The target is a TonB-linked outer membrane protein of the SusC/RagA family from Sphingobacterium, or possibly one domain of it: MILRNPIFYILILTHISCNSANNFYQGKVLDENDKPIQGVTIFEEERKNSSTATTDSTGYFRLPRSPEWLGNLIFIKEGFKPDTIPSVRSQAGERIKYYFIENDTTVVRLKYAVADMLIGLNVRHFPIMDSTNFDNFENSGEPDTQGFLKRIKFDPKCKDAMNFRLHYKIPFSENFAAIVVSYQCGANELFTTLITVNKENKIIDKLDIAYDEVAESAFGKTSKIEKDKITVTSSNWMEEKPIFKDETYVLERNGKFKYKAQL

The starting design is an 87-residue minibinder: MSEARRELIRQARRVMKKVYPASLQYEADGDEDEDFEREFREFMRESKREMERLYEEFLEELEKGADEEDLKNLRILKYWMKQFEDY

Predicted starting complex, target first:
Amino acid sequence: MILRNPIFYILILTHISCNSANNFYQGKVLDENDKPIQGVTIFEEERKNSSTATTDSTGYFRLPRSPEWLGNLIFIKEGFKPDTIPSVRSQAGERIKYYFIENDTTVVRLKYAVADMLIGLNVRHFPIMDSTNFDNFENSGEPDTQGFLKRIKFDPKCKDAMNFRLHYKIPFSENFAAIVVSYQCGANELFTTLITVNKENKIIDKLDIAYDEVAESAFGKTSKIEKDKITVTSSNWMEEKPIFKDETYVLERNGKFKYKAQL
Amino acid sequence: MSEARRELIRQARRVMKKVYPASLQYEADGDEDEDFEREFREFMRESKREMERLYEEFLEELEKGADEEDLKNLRILKYWMKQFEDY
Repeated sequence: MILRNPIFYILILTHISCNSANNFYQGKVLDENDKPIQGVTIFEEERKNSSTATTDSTGYFRLPRSPEWLGNLIFIKEGFKPDTIPSVRSQAGERIKYYFIENDTTVVRLKYAVADMLIGLNVRHFPIMDSTNFDNFENSGEPDTQGFLKRIKFDPKCKDAMNFRLHYKIPFSENFAAIVVSYQCGANELFTTLITVNKENKIIDKLDIAYDEVAESAFGKTSKIEKDKITVTSSNWMEEKPIFKDETYVLERNGKFKYKAQL
Repeated sequence: MSEARRELIRQARRVMKKVYPASLQYEADGDEDEDFEREFREFMRESKREMERLYEEFLEELEKGADEEDLKNLRILKYWMKQFEDY
């Protein structure tokens, strides 16, 4: 019986496997945390009538390969930076090496469009006074509904941090973003932190610029942010005369905060 | 000191934590803008009323008896109340 012949089944499987692997682009698209991205649109650059593909829930895509096309693939998704990836590697005088082939999964990693997540965020100009506290923080910052802080791996002071809010941007530099955020540690502590983030969406440094607590309502921080220095003032209200302590910082060109000892 | 008295002191601290920076700003810039001076004086009168309420409630609580911490906090409240004499 032909259908039960193991040689016949082997030939059918071998024939299917010998099909040209270069008829389609195949690959996976992941985010910066190696999680699959669904709904990424892929197409051949500068092809007027190029077909498109969309990634599935595992980040997999399959796109028909135009015959003799050796150009770039474009990867687009809202909330991510568009990316342009060569479909081949070509060196002078050598064989063309194809990417996105069957049986050799090419992985593309898209970066979050950090600038797009911050478009609606208020910009403040020097001098800035920050006195964020439990009475005002909801009016001065918006909930981080897009998960910006999680995507840049912000590390809060406590494991149970909650109520993350984005407050404003400060135009310190073209080379990094400077963003003021707040969060709670439990019901009684509110931290306000100035963070610096590079163009690759990584945190460079952070500085606490305000603090409020309602367990005693006695301790706090406020700050004055100027182009050439940041003054953080800690307060203690346990006694009739408050005790204030100033700490001065400079934000360096590399995005790091440097403590300046007082004279 | 009872929790009711602790809450009154916490509320008084919250008032003073707002009053102190506003007073510094007024000392720096208060004469330059009639609208700013009016807003500042209204803020101080409102803050005074709140501190007076807190002080009266604290005194009522002390009718039940006072320990050393209560007397210290009464001294603190009296000191803060003096900041509002002219409002």

The site spans the target's strands and loops around M129–N136, D212–T222 and T233–F244, combining acidic side chains with the aromatic W237 and F244. The binder meets it with helix 1 (positions 9–28 among others) and helix 3 (including 72–80). Below, every residue numbered above 87 is the target's, and the rest are the binder's.

All structures and outcomes here are computed predictions, and none has been measured. Each step is compared with the parent, the best design so far.

## Positions 28 and 31

What does A28→F + D31→P do, given that neither A28 nor the loop residue D31 steadily touches the target? The pair is inferior by the score. F28 reaches P127, M129 and K224, while P31 makes no steady contact. Added contact evidently need not help, though either mutation could be responsible.

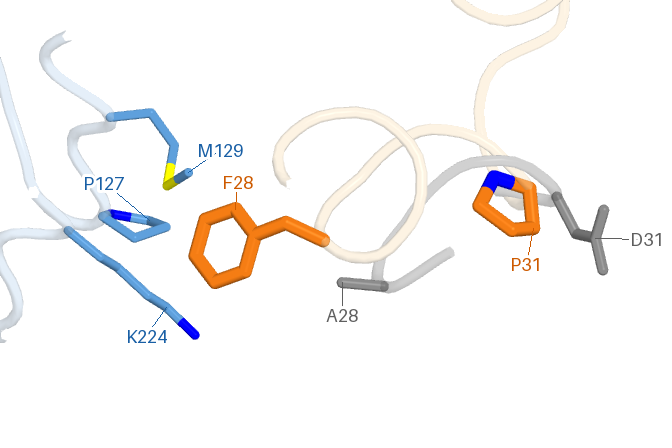
A28→F + D31→P near target P127, M129 and K224, with the old binder laid onto the new pose; old side chains are gray, new ones orange and target residues blue. Only one of the repeated predictions is pictured each time, with dashes for its possible hydrogen bonds; the text goes by what most predictions agree on, which may be fewer bonds.

## Positions 79 and 80

Y79 rests against E240 and K241, and W80 lies against E240 and hydrogen-bonds to its backbone. How does Y79→H + W80→R fare? It is level with the parent. H79 keeps E240, while R80 touches W237 and bonds to the backbone of W237 and E239, perhaps making up for what is lost.

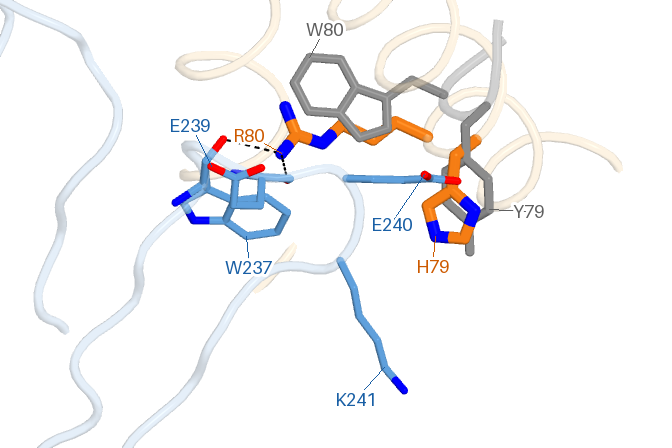
Y79→H + W80→R near target W237, E239, E240 and K241.

## Positions 28 and 80

What if A28→F + W80→F enlarges the contact-free alanine and removes the ring that bonds to E240? By the score, this is inferior. F28 meets P127 and K224, and F80 settles on W237. Both designs with F28 fall behind, suggesting that a bulky ring suits that position poorly, though it is never tested alone.

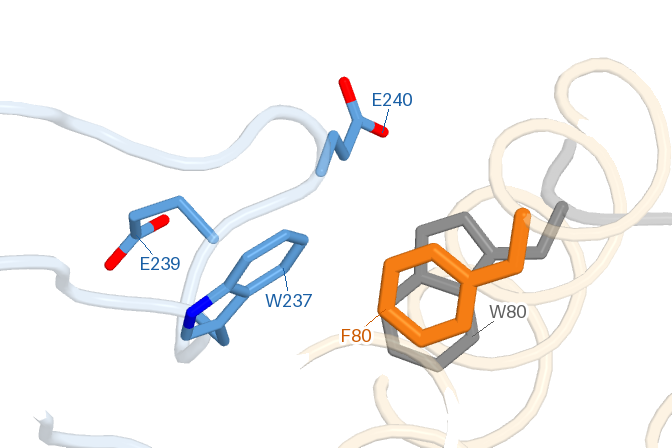
W80→F near target W237, E239 and E240.

## Position 10

Does R10→K matter, where arginine leans on E216 and S217? The score is about the same. K10 keeps both neighbors, adds A215 and hydrogen-bonds to the V214 backbone. Either long, positive side chain seems to serve beside this acidic loop.

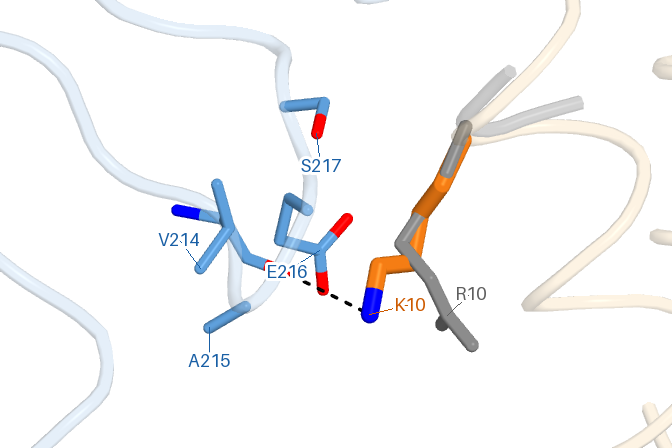
R10→K near target V214, A215, E216 and S217.

## Positions 13 and 80

R13 bonds to the backbone of E216 and W237 and also touches S217, A218 and M238, while W80 holds E240. What follows from R13→L + W80→Y? The result is far inferior by the score, and the binder can no longer be placed with confidence. Leucine cannot make arginine's side-chain hydrogen bonds, a plausible cause, but Y80 may contribute.

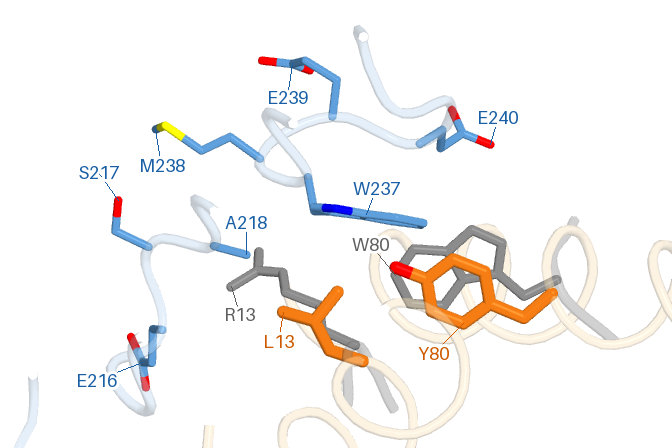
R13→L + W80→Y near target E216–A218 and W237–E240.

## Positions 21 and 80

How about P21→V + W80→F, replacing a proline with no steady contact and the tryptophan on E240? This design is superior by the score and becomes the parent. V21 rests on S131, while F80 only grazes W237 and E240. K17 gains backbone bonds to E213 and F219, but it also does so in inferior designs. Removing a proline may regularize helix 1, although neither mutation is isolated.

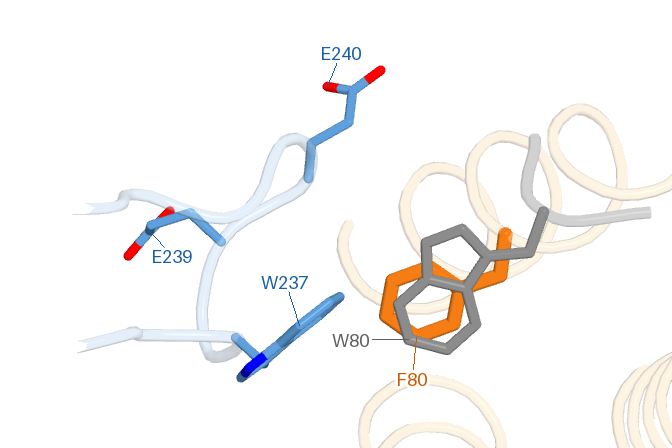
W80→F near target W237, E239 and E240.

## Positions 20 and 80

Y20 lies against W237 and F244, and F80 brushes W237 and E240. Where does Y20→D + F80→V lead? It leads to a far inferior score. D20 hardly reaches either aromatic residue, V80 only skims W237, and K17 loses its hold on W237. A short, charged side chain probably suits this nonpolar patch badly, and the smaller V80 may add to the cost.

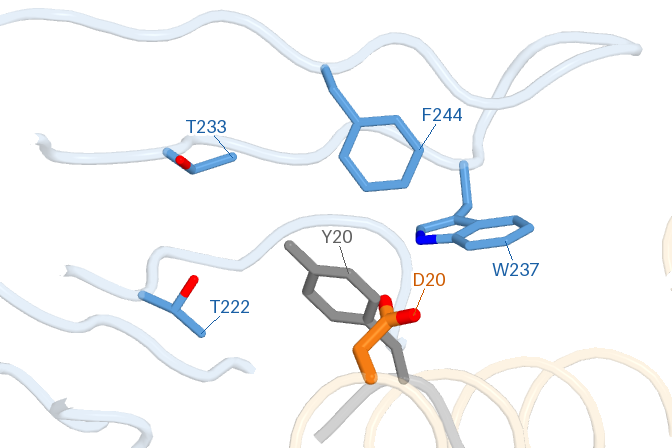
Y20→D near target T222, T233, W237 and F244.

## Positions 13 and 21

In this parent, R13 forms a salt bridge and a backbone bond with E216, and V21 touches S131. What is the effect of R13→K + V21→I? By the score, the design is far inferior. I21 still meets S131. K13 touches S217 and W237 and bonds to the W237 backbone, but loses E216, A218 and M238. Charge alone seems not to replace arginine's broad, multi-donor tip, though I21 is not cleared.

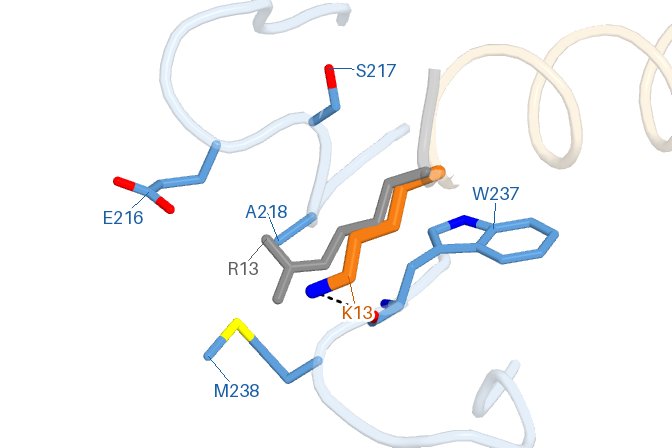
R13→K near target E216, S217, A218, W237 and M238.

## Position 20

What happens when Y20→H puts a different ring against W237 and F244? The score makes it inferior. H20 touches both residues, so the contacts alone do not explain the drop. A smaller, more polar ring may cover them less well.

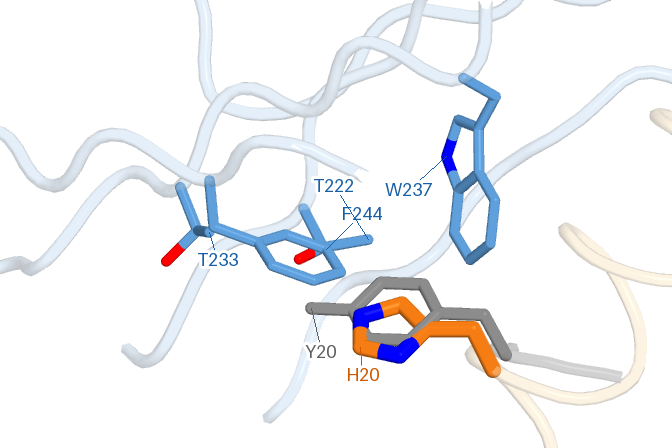
Y20→H near target T222, T233, W237 and F244.

## Position 9

I9 has no steady contact with the target, so what does I9→M do? It proves superior by the score and is carried forward. M9 makes no steady contact either. Elsewhere, R10 gains A215 and R75 a salt bridge to E240, while R13 loses A218 and Y79 loses E240. The benefit may be indirect, through helix packing, but the contacts give no clear reason.

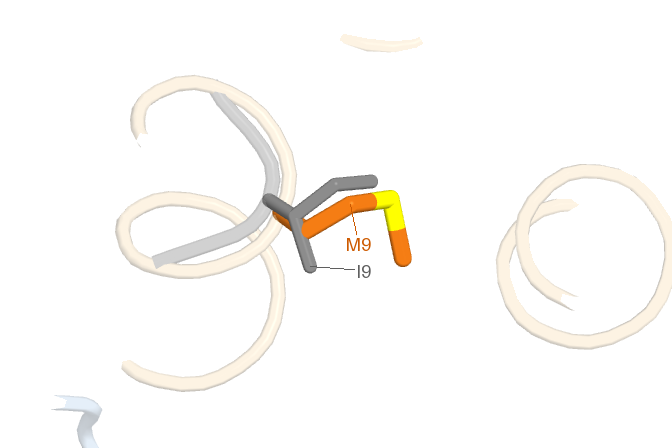
I9→M, with no target residue close enough to be drawn.

## Position 14

R14 forms salt bridges with D135 and D212 and touches S217. How does R14→T compare? The score is essentially unchanged. T14 gives up the bridges and hydrogen-bonds to S217. The bridges appear dispensable, perhaps because K17 and K18 also pair with those aspartates.

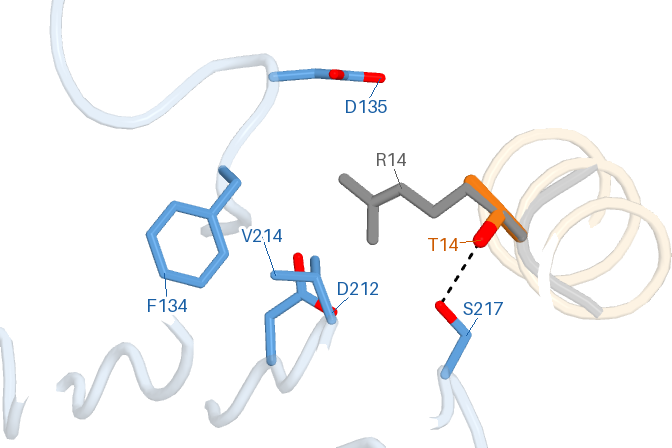
R14→T near target F134, D135, D212, V214 and S217.

## Positions 14 and 80

And what of R14→V + F80→V, which replaces that bridging arginine and the ring now resting on W237? The pair is inferior by the score. V14 scarcely reaches S217, and V80 has no steady contact. Since threonine is tolerated at 14, the cost may come from valine's lack of a hydroxyl, the lost ring at 80, or both.

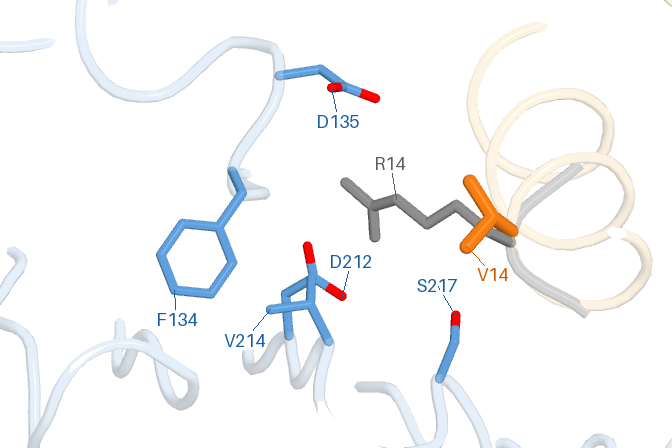
R14→V near target F134, D135, D212, V214 and S217.

## Positions 10 and 20

R10 now bonds to the V214 backbone and touches A215 and E216, while Y20 covers W237 and F244. What comes of R10→Q + Y20→M? The score is inferior to the parent's. Q10 keeps the V214 bond and adds one to S217, and M20 meets both aromatic residues. Losing the charge at 10 or the ring at 20 could each be the cause.

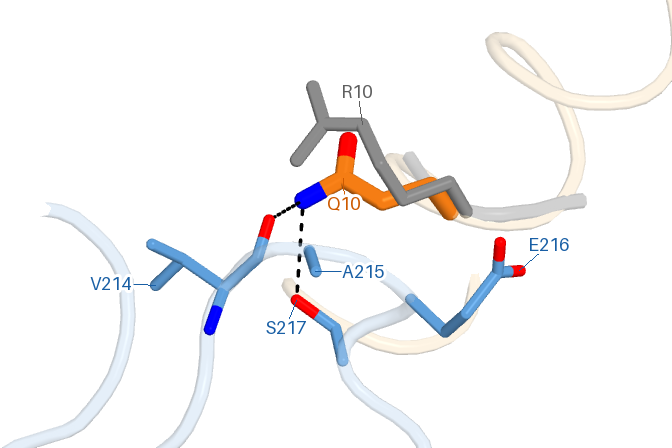
R10→Q near target V214, A215, E216 and S217.

## Positions 6 and 17

R6 just grazes E216, whereas K17 bridges to D212, bonds to the backbone of E213 and F219, and touches S217 and W237. Does R6→N + K17→Y shift the outcome? The two designs are comparable by the score. N6 has no steady contact, and Y17 lies against G220 and W237. Ring packing may offset the lost polar bonds.

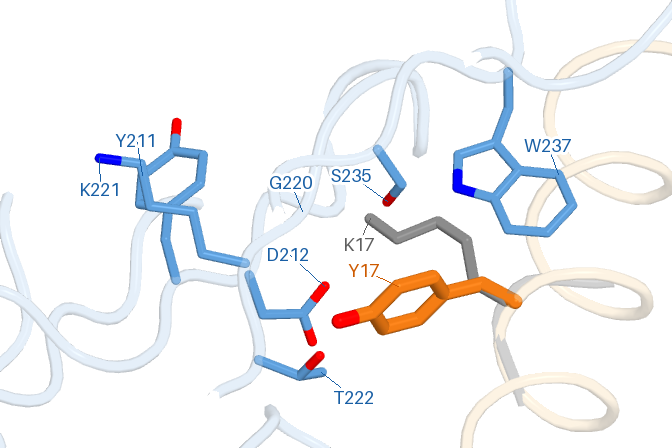
K17→Y near target Y211, D212, G220, K221, T222, S235 and W237.

## Position 76

What does I76→N change, where isoleucine sits against E239 and E240? It changes little in the score. N76 bonds to the backbone of both, and K72 gains a bond to the M238 backbone. Polar bonds seem an even trade for nonpolar packing here.

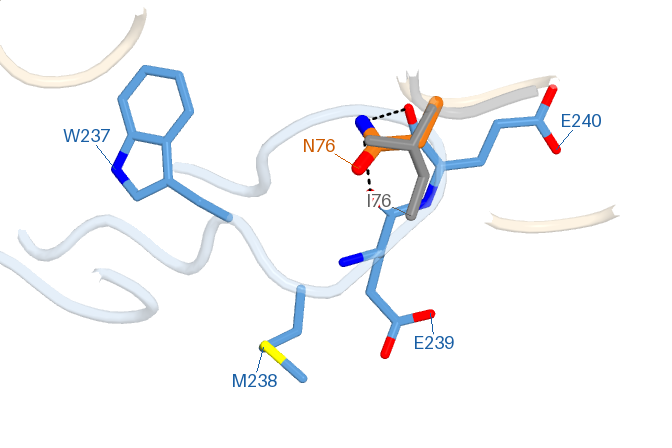
I76→N near target W237, M238, E239 and E240.

## Position 25

Q25 hydrogen-bonds to S131. How does Q25→E do? It scores on a par with the parent. E25 also bonds to S131, which suggests that the added charge matters little.

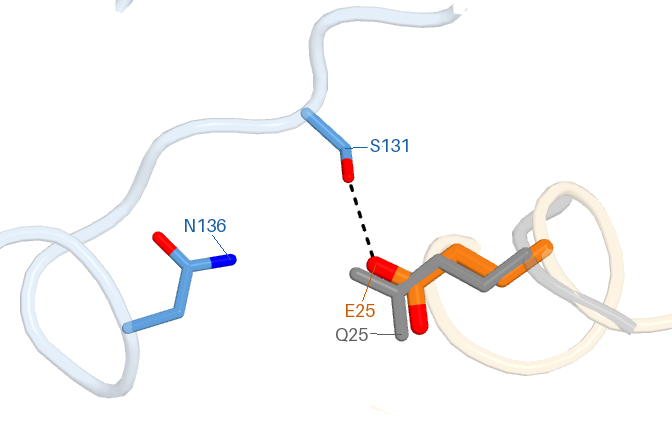
Q25→E near target S131 and N136.

## Position 28

What does A28→E bring to a position with no steady contact? It makes no appreciable difference to the score. E28 touches M129. This edge seems to accept a flexible, polar side chain without rewarding it.

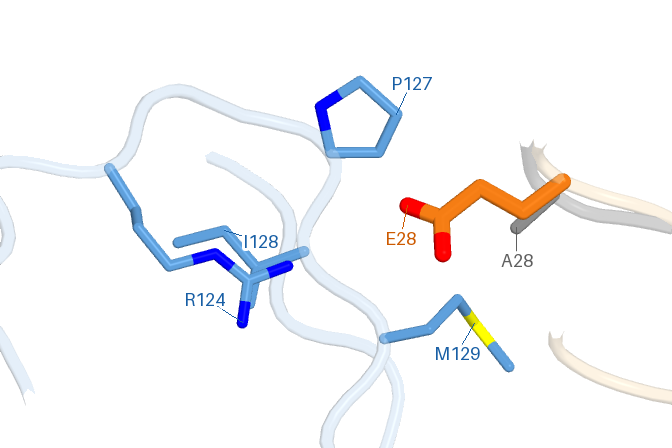
A28→E near target R124, P127, I128 and M129.

## The resulting design

The best design carries I9→M + P21→V + W80→F. It is far superior to the start by the score, and its interface is predicted with confidence: MSEARRELMRQARRVMKKVYVASLQYEADGDEDEDFEREFREFMRESKREMERLYEEFLEELEKGADEEDLKNLRILKYFMKQFEDY

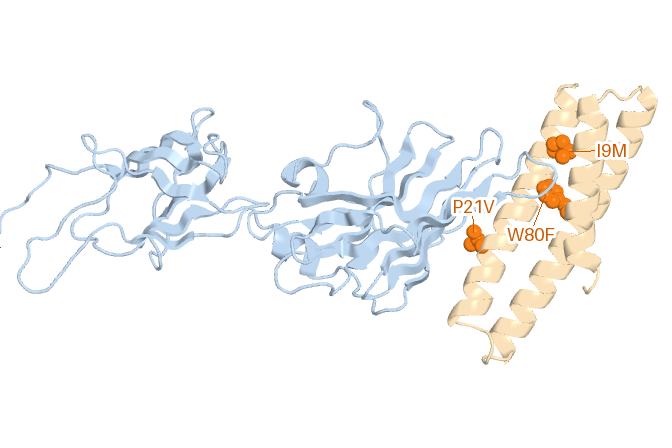
The whole final complex, with the target pale blue, the binder pale orange and the side chains that differ from the start as orange spheres.

## What the target wants

The predictions favor a binder that gathers around target W237, using M16, Y20 and F80 along with the long side chains of R13 and K17. They most clearly favor tyrosine at 20, spanning W237 and F244. They also favor arginine at 13, linking E216 to the W237 loop, although that evidence comes from paired mutations.

Around this core, R10, R14, K17 and K18 face the acidic loops, K72 and R75 pair with E239 and E240, and V21, L24 and Q25 cover M129, S131 and T222. Several positions are permissive: lysine serves at 10, threonine at 14, asparagine at 76 and glutamate at 25 or 28, as do tyrosine at 17 and arginine at 80 in the pairs tried.

Away from direct contact, the predictions favor methionine at 9, and they favor valine over proline at 21 when it comes with F80. They argue against replacing R13 or Y20 and, less certainly, against phenylalanine at 28 or valine at 80. Extra contacts alone do not ensure stronger predicted binding.